# Refining a minibinder against a Nif11 domain-containing protein

The target is a Nif11 domain-containing protein from Cyanophyceae.

Target sequence (possibly one domain of the protein): MSDATRLTLEEIQSYQELFKDYPEALDALDLINESDGDLIESANLLAAEAGIEISSRKGEDKDVNILDKLAQKCRSVICDDDFMDDLMSGLLTAGVATLTVSGQIPQAVATPVVIYLTKKGVKIWCQSN

Starting binder sequence: SIEKERAKIKYFRDAIEKYEREIPILKEELARAEAVLAAAGGEGPGAGEPRREVRRLQNMITVAESLVKDVRVKLARSQAKLAALLAQ

Co-folded model of the target and the binder:
């Protein structure tokens, strides 16, 4: 499993400070912490709570995780120069706000998606997806 | 592109208008939920459900206010980009 899908305790604490004005993001980070930093497990739990089926569409199964599926739903928003610049500049709250107001994924999963894209490299993700 | 920035501007304006309309409604609901919690004794048994409702509404209001603040920044950036594109 790549480093892009797991947070250390130090990373969780840094993100908790960054998202201090976003209670929904703090709730997501608490769940991530309870999941030992596992973003995939946390996103699956949050998606299930929001009523999103976590199972995949058929035909692609090994390397397609829920974070990639959620990001794909928002590709036109994510692969925008302003969004990519925000994430590369560390303005993750702007990224969460943009995904939330887009309405393309539940607000509850926006935080783990933004963190994942930040750790994976949003430009790299957009080139591969 | 000009069409892209115009679409983003409309999108952000619509989102801000929606949340600004909803925030006062949520604040009225919060005031009513706080009255229910107070009538239930605040901290005694049987106040768990009213307490969760107050917290839910507080969180919804905080999220909405934070989203408006952040989206206003993004709106301003798109407006500046559009103005620059139209000036060339």
């Amino acid at each position: 499993m790549s480093d892009a899908t797991r947070l250390t305790l130090e990373e969780i604490q840094s993100y908790q400070e960054l998202f201090k004005d976003y209670p929904e993001a703090l709730d997501a980070l608490d769940l991530i912490n309870e999941s030992d930093g596992d973003l995939i497990e946390s996103a699956n739990l949050l998606a299930a709570e929001a009523g999103i089926e976590i199972s995949s569409r058929k035909g692609e199964d090994k390397d397609v995780n829920i974070l990639d599926k959620l990001a794909q739903k928002c590709r036109s928003v994510i692969c925008d120069d302003d969004f990519m610049d925000d994430l590369m500049s560390g303005l993750l709250t702007a990224g969460v706000a943009t995904l939330t107001v887009s309405g393309q994924i539940p607000q509850a999963v926006a935080t783990p998606v933004v963190i994942y894209l930040t750790k994976k490299g949003v430009k790299i993700w957009c080139q591969s997806n | 592109s000009i069409e892209k920035e115009r679409a983003k501007i409309k999108y952000f304006r619509d989102a801000i208008e929606k949340y600004e309309r909803e925030i006062p409604i949520l604040k009225e609901e919060l005031a009513r939920a706080e009255a229910v919690l107070a009538a239930a004794g605040g901290e005694g048994p049987g106040a768990g459900e009213p307490r969760r409702e107050v917290r839910r509404l507080q969180n919804m209001i905080t999220v909405a206010e934070s989203l408006v603040k952040d989206v206003r920044v993004k709106l301003a950036r798109s407006q500046a980009k559009l103005a620059a594109l139209l000036a060339q």

Nothing here has been assayed: all structures and effects on binding are a model's predictions.

## Round 1: S66→Y/L67→W/K74→M

When S66→Y/L67→W/K74→M is applied to the binder's second helix, binding should weaken. Originally, S66 hydrogen-bonds to the backbone of target D21, L67 rests against target Y22, A97 and T100, and K74 pairs with target D86 while hydrogen-bonding to target T98. The variant cannot be placed reliably. Crowding by the new rings or loss of polar contacts could be responsible, but no swap can be singled out. The starting design stays.

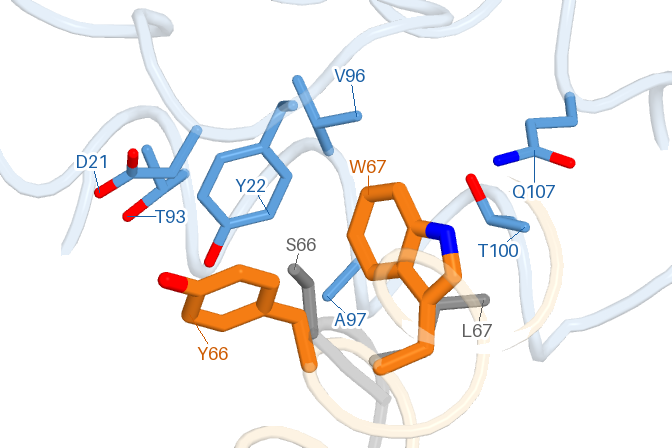
Binder L67→W and S66→Y near target D21, Y22, A97 and T100, with old side chains gray, new ones orange and target residues blue. These views use one predicted model apiece and draw its polar contacts as dashes; the discussion ignores those that don't recur across predictions.

## Round 2: Y19→F/T62→Y/D70→F

The Y19→F/T62→Y/D70→F variant is predicted to engage the target less strongly than the starting design. Before the swaps, binder Y19 grazes target T100 and V101, binder T62 leans on target P23, and binder D70 hydrogen-bonds to target Y22. Phenylalanine cannot make that bond, though with simultaneous changes and no dependable bound structure, this is only one possible cause. All three are dropped.

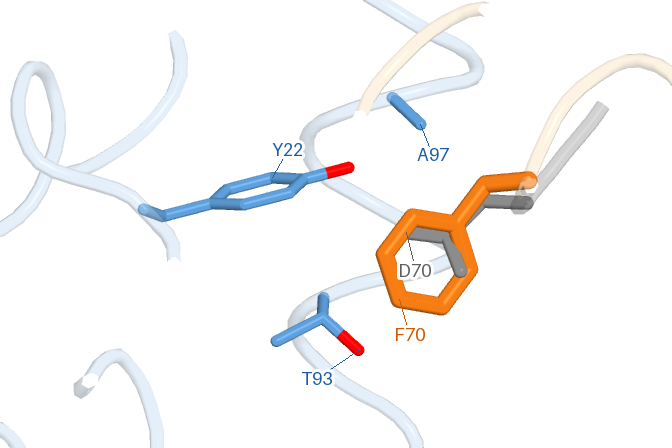
Binder D70→F beside target Y22, T93 and A97.

## Round 3: K81→I

From what the model says, K81→I likely diminishes binding. Binder K81, late in the second helix, forms a salt bridge with target D82. Isoleucine has no charge to offer, and the variant's placement becomes uncertain, suggesting that this pairing helps locate the helix. The lysine stays.

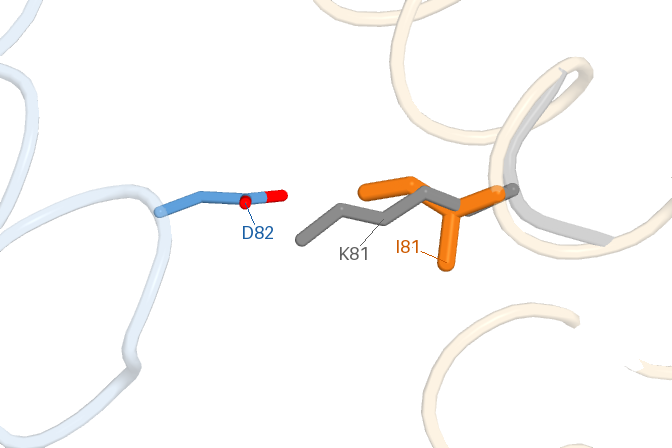
Binder K81→I near target D82, with the variant overlaid on the earlier design's pose.

## Round 4: Y11→L

Under Y11→L, predicted affinity goes up sharply. On the binder's first helix, tyrosine lies against target V101 and S102. Leucine keeps the S102 contact, and binder K8 now presses against its salt-bridge partner, target D80. A smaller hydrophobic side chain may let the helix settle more comfortably, although these modest changes hardly explain so large a gain. This becomes the best design so far.

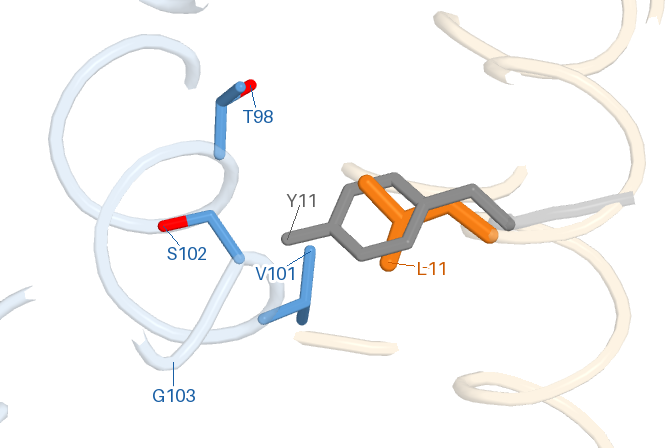
Binder Y11→L among target T98, V101, S102 and G103.

## Round 5: A15→L

The modelled outcome of A15→L is a large loss of engagement. Binder A15, one turn along from L11, touches target V101 with just a methyl group. With leucine there, no convincing complex emerges. The likely reading is that the helices approach too closely here for a larger side chain, and alanine is kept.

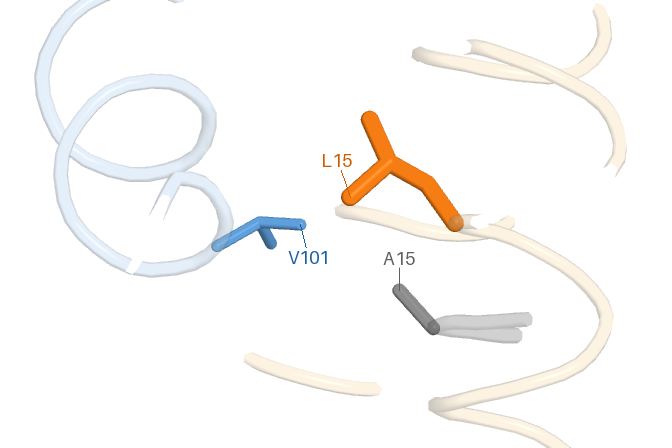
Binder A15→L facing target V101.

## Round 6: D70→K

With D70→K applied, the binder's hold on the target should weaken greatly. Binder D70 hydrogen-bonds to target Y22 and touches target A97, whereas the lysine variant has no trustworthy placement. Although the target carries acidic residues elsewhere, this patch seems ill suited to a long, positively charged side chain. The swap is discarded.

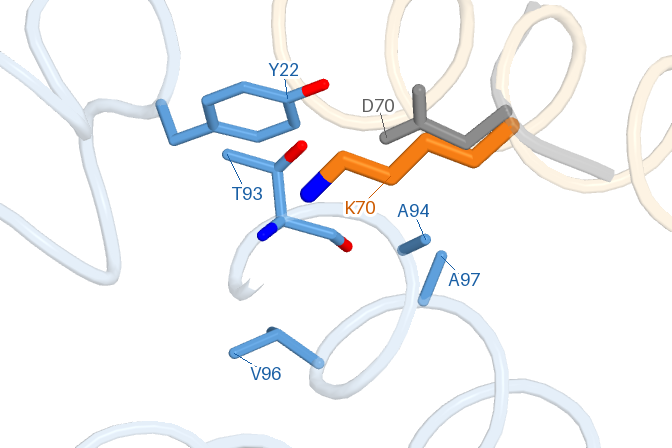
Binder D70→K near target Y22, T93, A94 and A97, with the variant overlaid on the earlier design's pose.

## Round 7: L11→E/L67→Q/D70→E

The L11→E/L67→Q/D70→E variant is expected to bind far less strongly than the best design so far. Binder L11, beside target S102, becomes charged; binder L67, against target A97 and T100, becomes polar; and the acid facing target Y22 lengthens. Burying polar groups means stripping water from them, so losing both leucines is a plausible cause. The bound arrangement is too uncertain to confirm this, and the set is rejected.

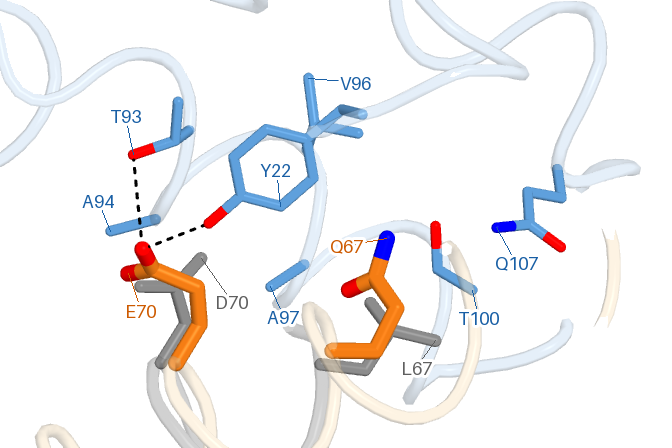
Binder D70→E and L67→Q near target Y22, T93, A97 and T100.

## Round 8: E22→Q/D70→E/K74→L

According to the model, E22→Q/D70→E/K74→L likely enhances binding. Binder position 22 has no lasting target contact in either form. Binder E70, a methylene longer than aspartate, keeps the hydrogen bond to target Y22 and lies along target T93 and A94 as well as A97. Binder L74 gives up lysine's bonds to target D86 and T98 and only skims the surface.

Elsewhere, binder L11 picks up target V101 as binder V71 loses it, and binder K8 no longer presses on target D80. The gain cannot be assigned to one swap, and all three are carried forward. D70→E also appeared in the previous round, a reminder that a poor combination need not rule out each member.

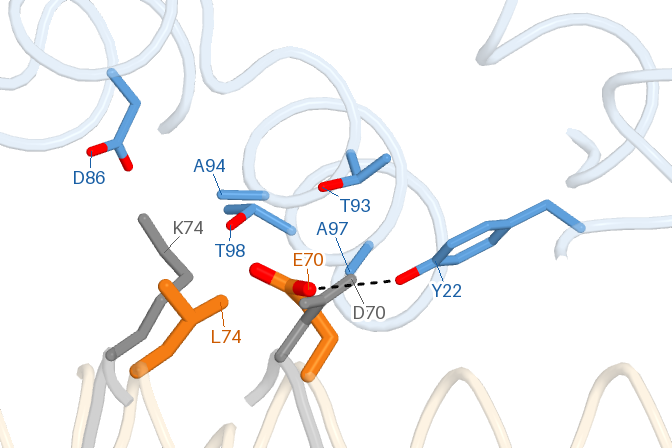
Binder D70→E and K74→L with target Y22, D86, T93, A94, A97 and T98.

## Round 9: V63→N

Under V63→N, computed affinity rises. On the binder's second helix, valine simply sits against target P23. Asparagine preserves that contact and adds a hydrogen bond to the backbone of target E24. Binder S66 also gains a backbone hydrogen bond to target Y22, while binder E70 loses its bond to that tyrosine. Backbone groups near the start of a helix often lack partners, which may be why a short amide suits this spot. N63 joins the best design so far.

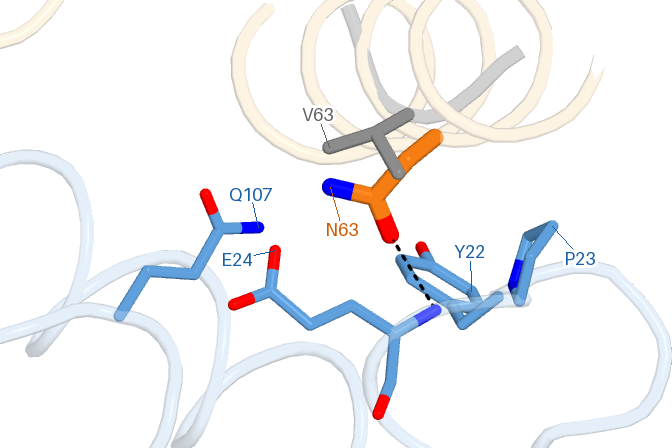
Binder V63→N beside target Y22, P23, E24 and Q107.

## Round 10: E70→W

The predicted result of E70→W is a loss of engagement. Binder E70 now hydrogen-bonds to target T93 and lies along T93, A94 and A97. Tryptophan retains only the packing against target T93 and A94. Binder L11 also leaves target S102, and binder S66 loses its backbone bond to target Y22. Such scattered losses suggest that the bulky ring shifts the binder, and glutamate stays.

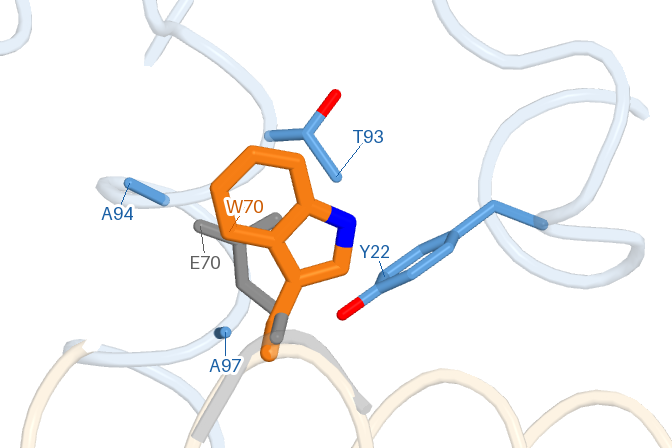
Binder E70→W against target Y22, T93, A94 and A97.

## Round 11: K8→Y

When K8→Y is applied, binding should persist essentially unchanged. Binder K8, on the first helix, forms salt bridges with target D80 and D82, while tyrosine merely brushes target S76, V77 and D80. Binder R77 also loses its bridge to target D82, though binder K4 gains packing against target D80. Salt bridges compete with water, so these may contribute little on balance. With nothing gained, K8 remains.

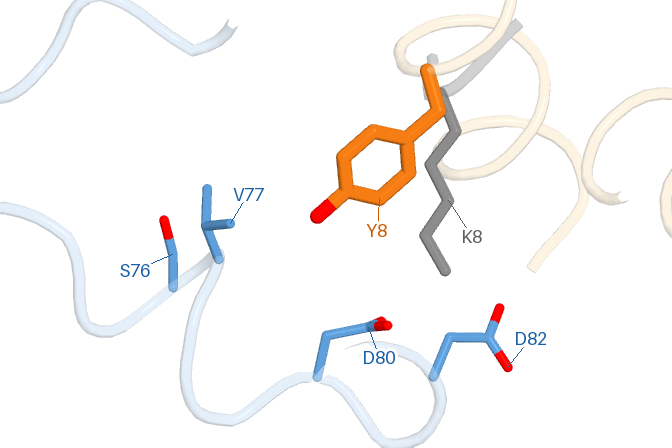
Binder K8→Y near target S76, V77, D80 and D82.

## Round 12: K4→L

The K4→L variant is modelled to engage the target about as strongly as the best design so far. Near the binder's N-terminus, a salt bridge to target D80 gives way to a glancing touch. The bridge appears dispensable, perhaps because binder K8 still pairs with the same loop residue. The swap is not adopted.

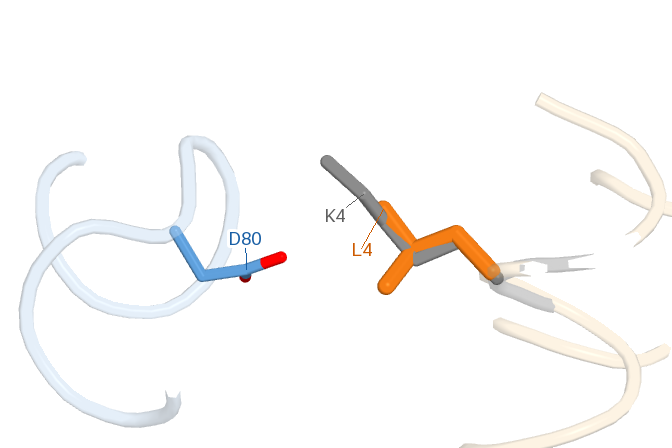
Binder K4→L next to target D80.

## Round 13: N63→R

Going by the model, N63→R likely diminishes binding severely. Arginine forms a salt bridge with target E24 but gives up asparagine's contact with target P23 and its bond to the E24 backbone. Binder S66 loses its backbone bond to target Y22 as well. New contacts from binder L67 to target V101 and binder E70 to the backbone of target A94 evidently do not compensate. A compact fit against target P23, which valine and asparagine share, seems to matter more than charge pairing. N63 stays.

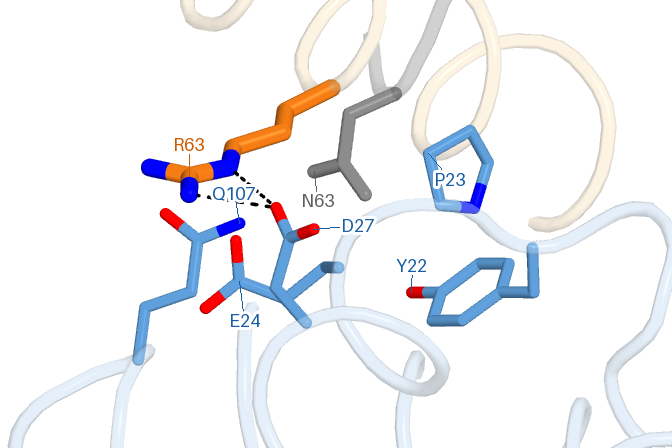
Binder N63→R among target Y22, P23, E24 and D27.

## Round 14: K8→N/T62→Y/R77→H

Under K8→N/T62→Y/R77→H, expected affinity goes down. Binder Y62 keeps contact with target P23 and adds a hydrogen bond to target D21, and other binder residues gain contacts with target Y22 and Q107. However, binder N8 and H77 make no stable contact, removing their predecessors' salt bridges to target D80, D82 and D86, and binder L11 leaves target S102. Since losing K8 alone was tolerated, suspicion falls on R77→H or the combined loss of charge, though neither is isolated. The set is dropped.

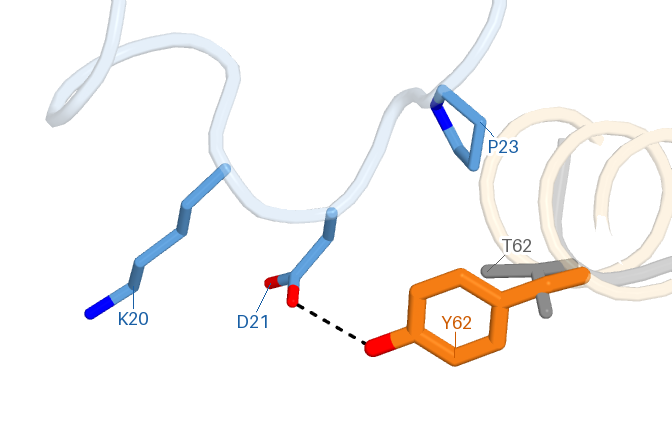
Binder T62→Y beside target K20, D21 and P23.

## Round 15: S66→Y

The computed outcome of S66→Y is no real change in engagement. Tyrosine trades serine's hydrogen bonds for packing against target D21 and Y22. Binder N63 gains contacts with target Y22 and E24, while binder E70 lets go of target T93 and A94. These changes seem to cancel, and serine is kept. This hints that the other swaps drove the loss in round 1, although the surrounding design has since changed.

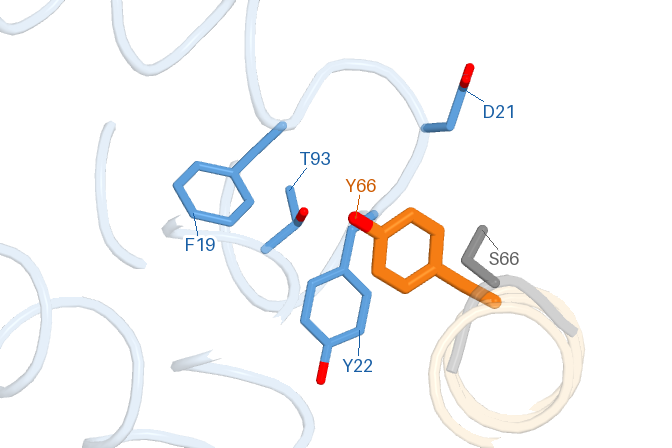
Binder S66→Y near target F19, D21, Y22 and T93.

## Round 16: E70→L

With E70→L in place, binding should stay about the same. Leucine cannot hydrogen-bond to target T93 but still nestles against target T93 and A97. Neither the bond nor the negative charge appears essential, provided the side chain fits. The best design so far keeps E70.

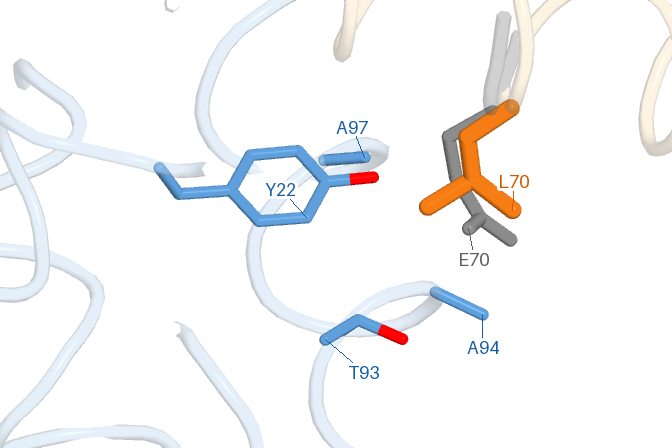
Binder E70→L against target Y22, T93, A94 and A97.

## Round 17: Q58→E

The Q58→E variant is predicted to bind about as strongly as the best design so far. Neither side chain at this position on the binder's second helix touches the target consistently, so the added charge probably has little to act on. Q58 stays.

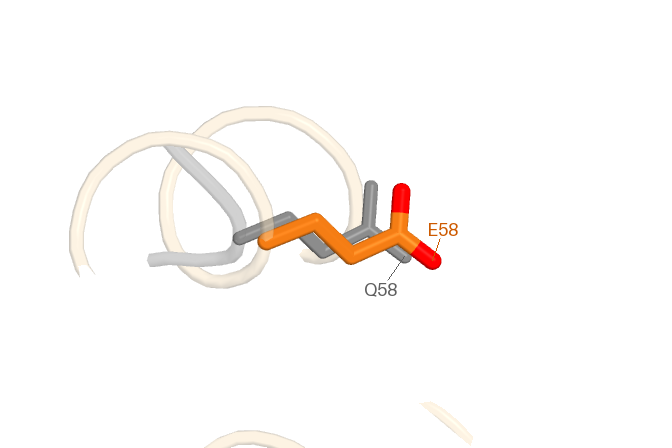
Binder Q58→E, with no target residue close enough to draw.

## Round 18: E70→D

From what the model says, E70→D likely has no appreciable effect on binding. The shorter acid leaves target T93, A94 and A97 and hydrogen-bonds to target Y22 again. Binder N63 switches its hydrogen bond from the backbone of target E24 to target Q107, and binder L11 loses target V101. This reversal cautions against crediting D70→E alone for round 8. E70 is retained.

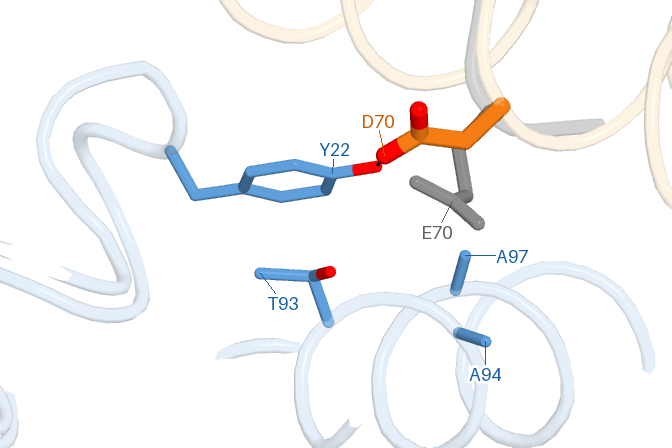
Binder E70→D beside target Y22, T93, A94 and A97.

## The final design

The overall best is the design from round 9, carrying Y11→L/E22→Q/V63→N/D70→E/K74→L. It is predicted to bind far better than the start, and its interface is modelled with confidence.

Final binder sequence: SIEKERAKIKLFRDAIEKYERQIPILKEELARAEAVLAAAGGEGPGAGEPRREVRRLQNMITNAESLVKEVRVLLARSQAKLAALLAQ

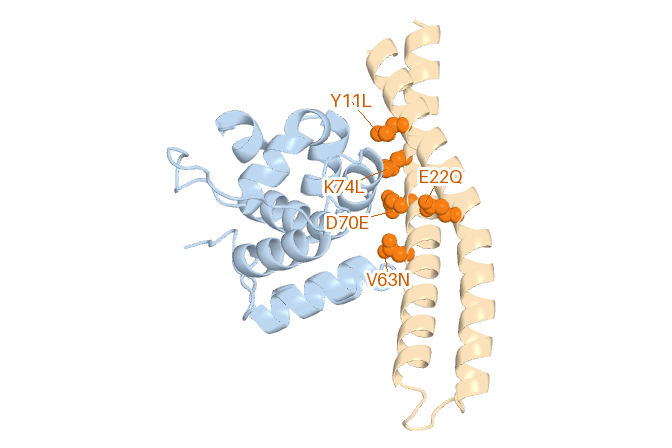
The whole final complex, with the target pale blue, the binder pale orange and side chains that differ from the start shown as orange spheres.

## What this target wants from a binder

On the binder's first helix, the predictions favor compact hydrophobic side chains facing target V101 and S102: leucine over tyrosine at 11, and alanine over leucine at 15. On the second, they favor asparagine at 63 against target P23 and the E24 backbone. Binder L67 covers target Y22 and A97 and seems worth keeping, though it was only changed in combinations. Binder position 66 accepts serine or tyrosine, and 70 accepts glutamate, aspartate or leucine.

Opposite target D82 and D86, the predictions favor positive charge at binder K81 and, less certainly, R77. Binder K4 and K8 can each be replaced individually, and K74 was lost within a favorable combination. The changes to avoid are extra bulk at binder position 15, arginine at 63, lysine or tryptophan at 70, and probably polar replacements for the leucines at 11 and 67.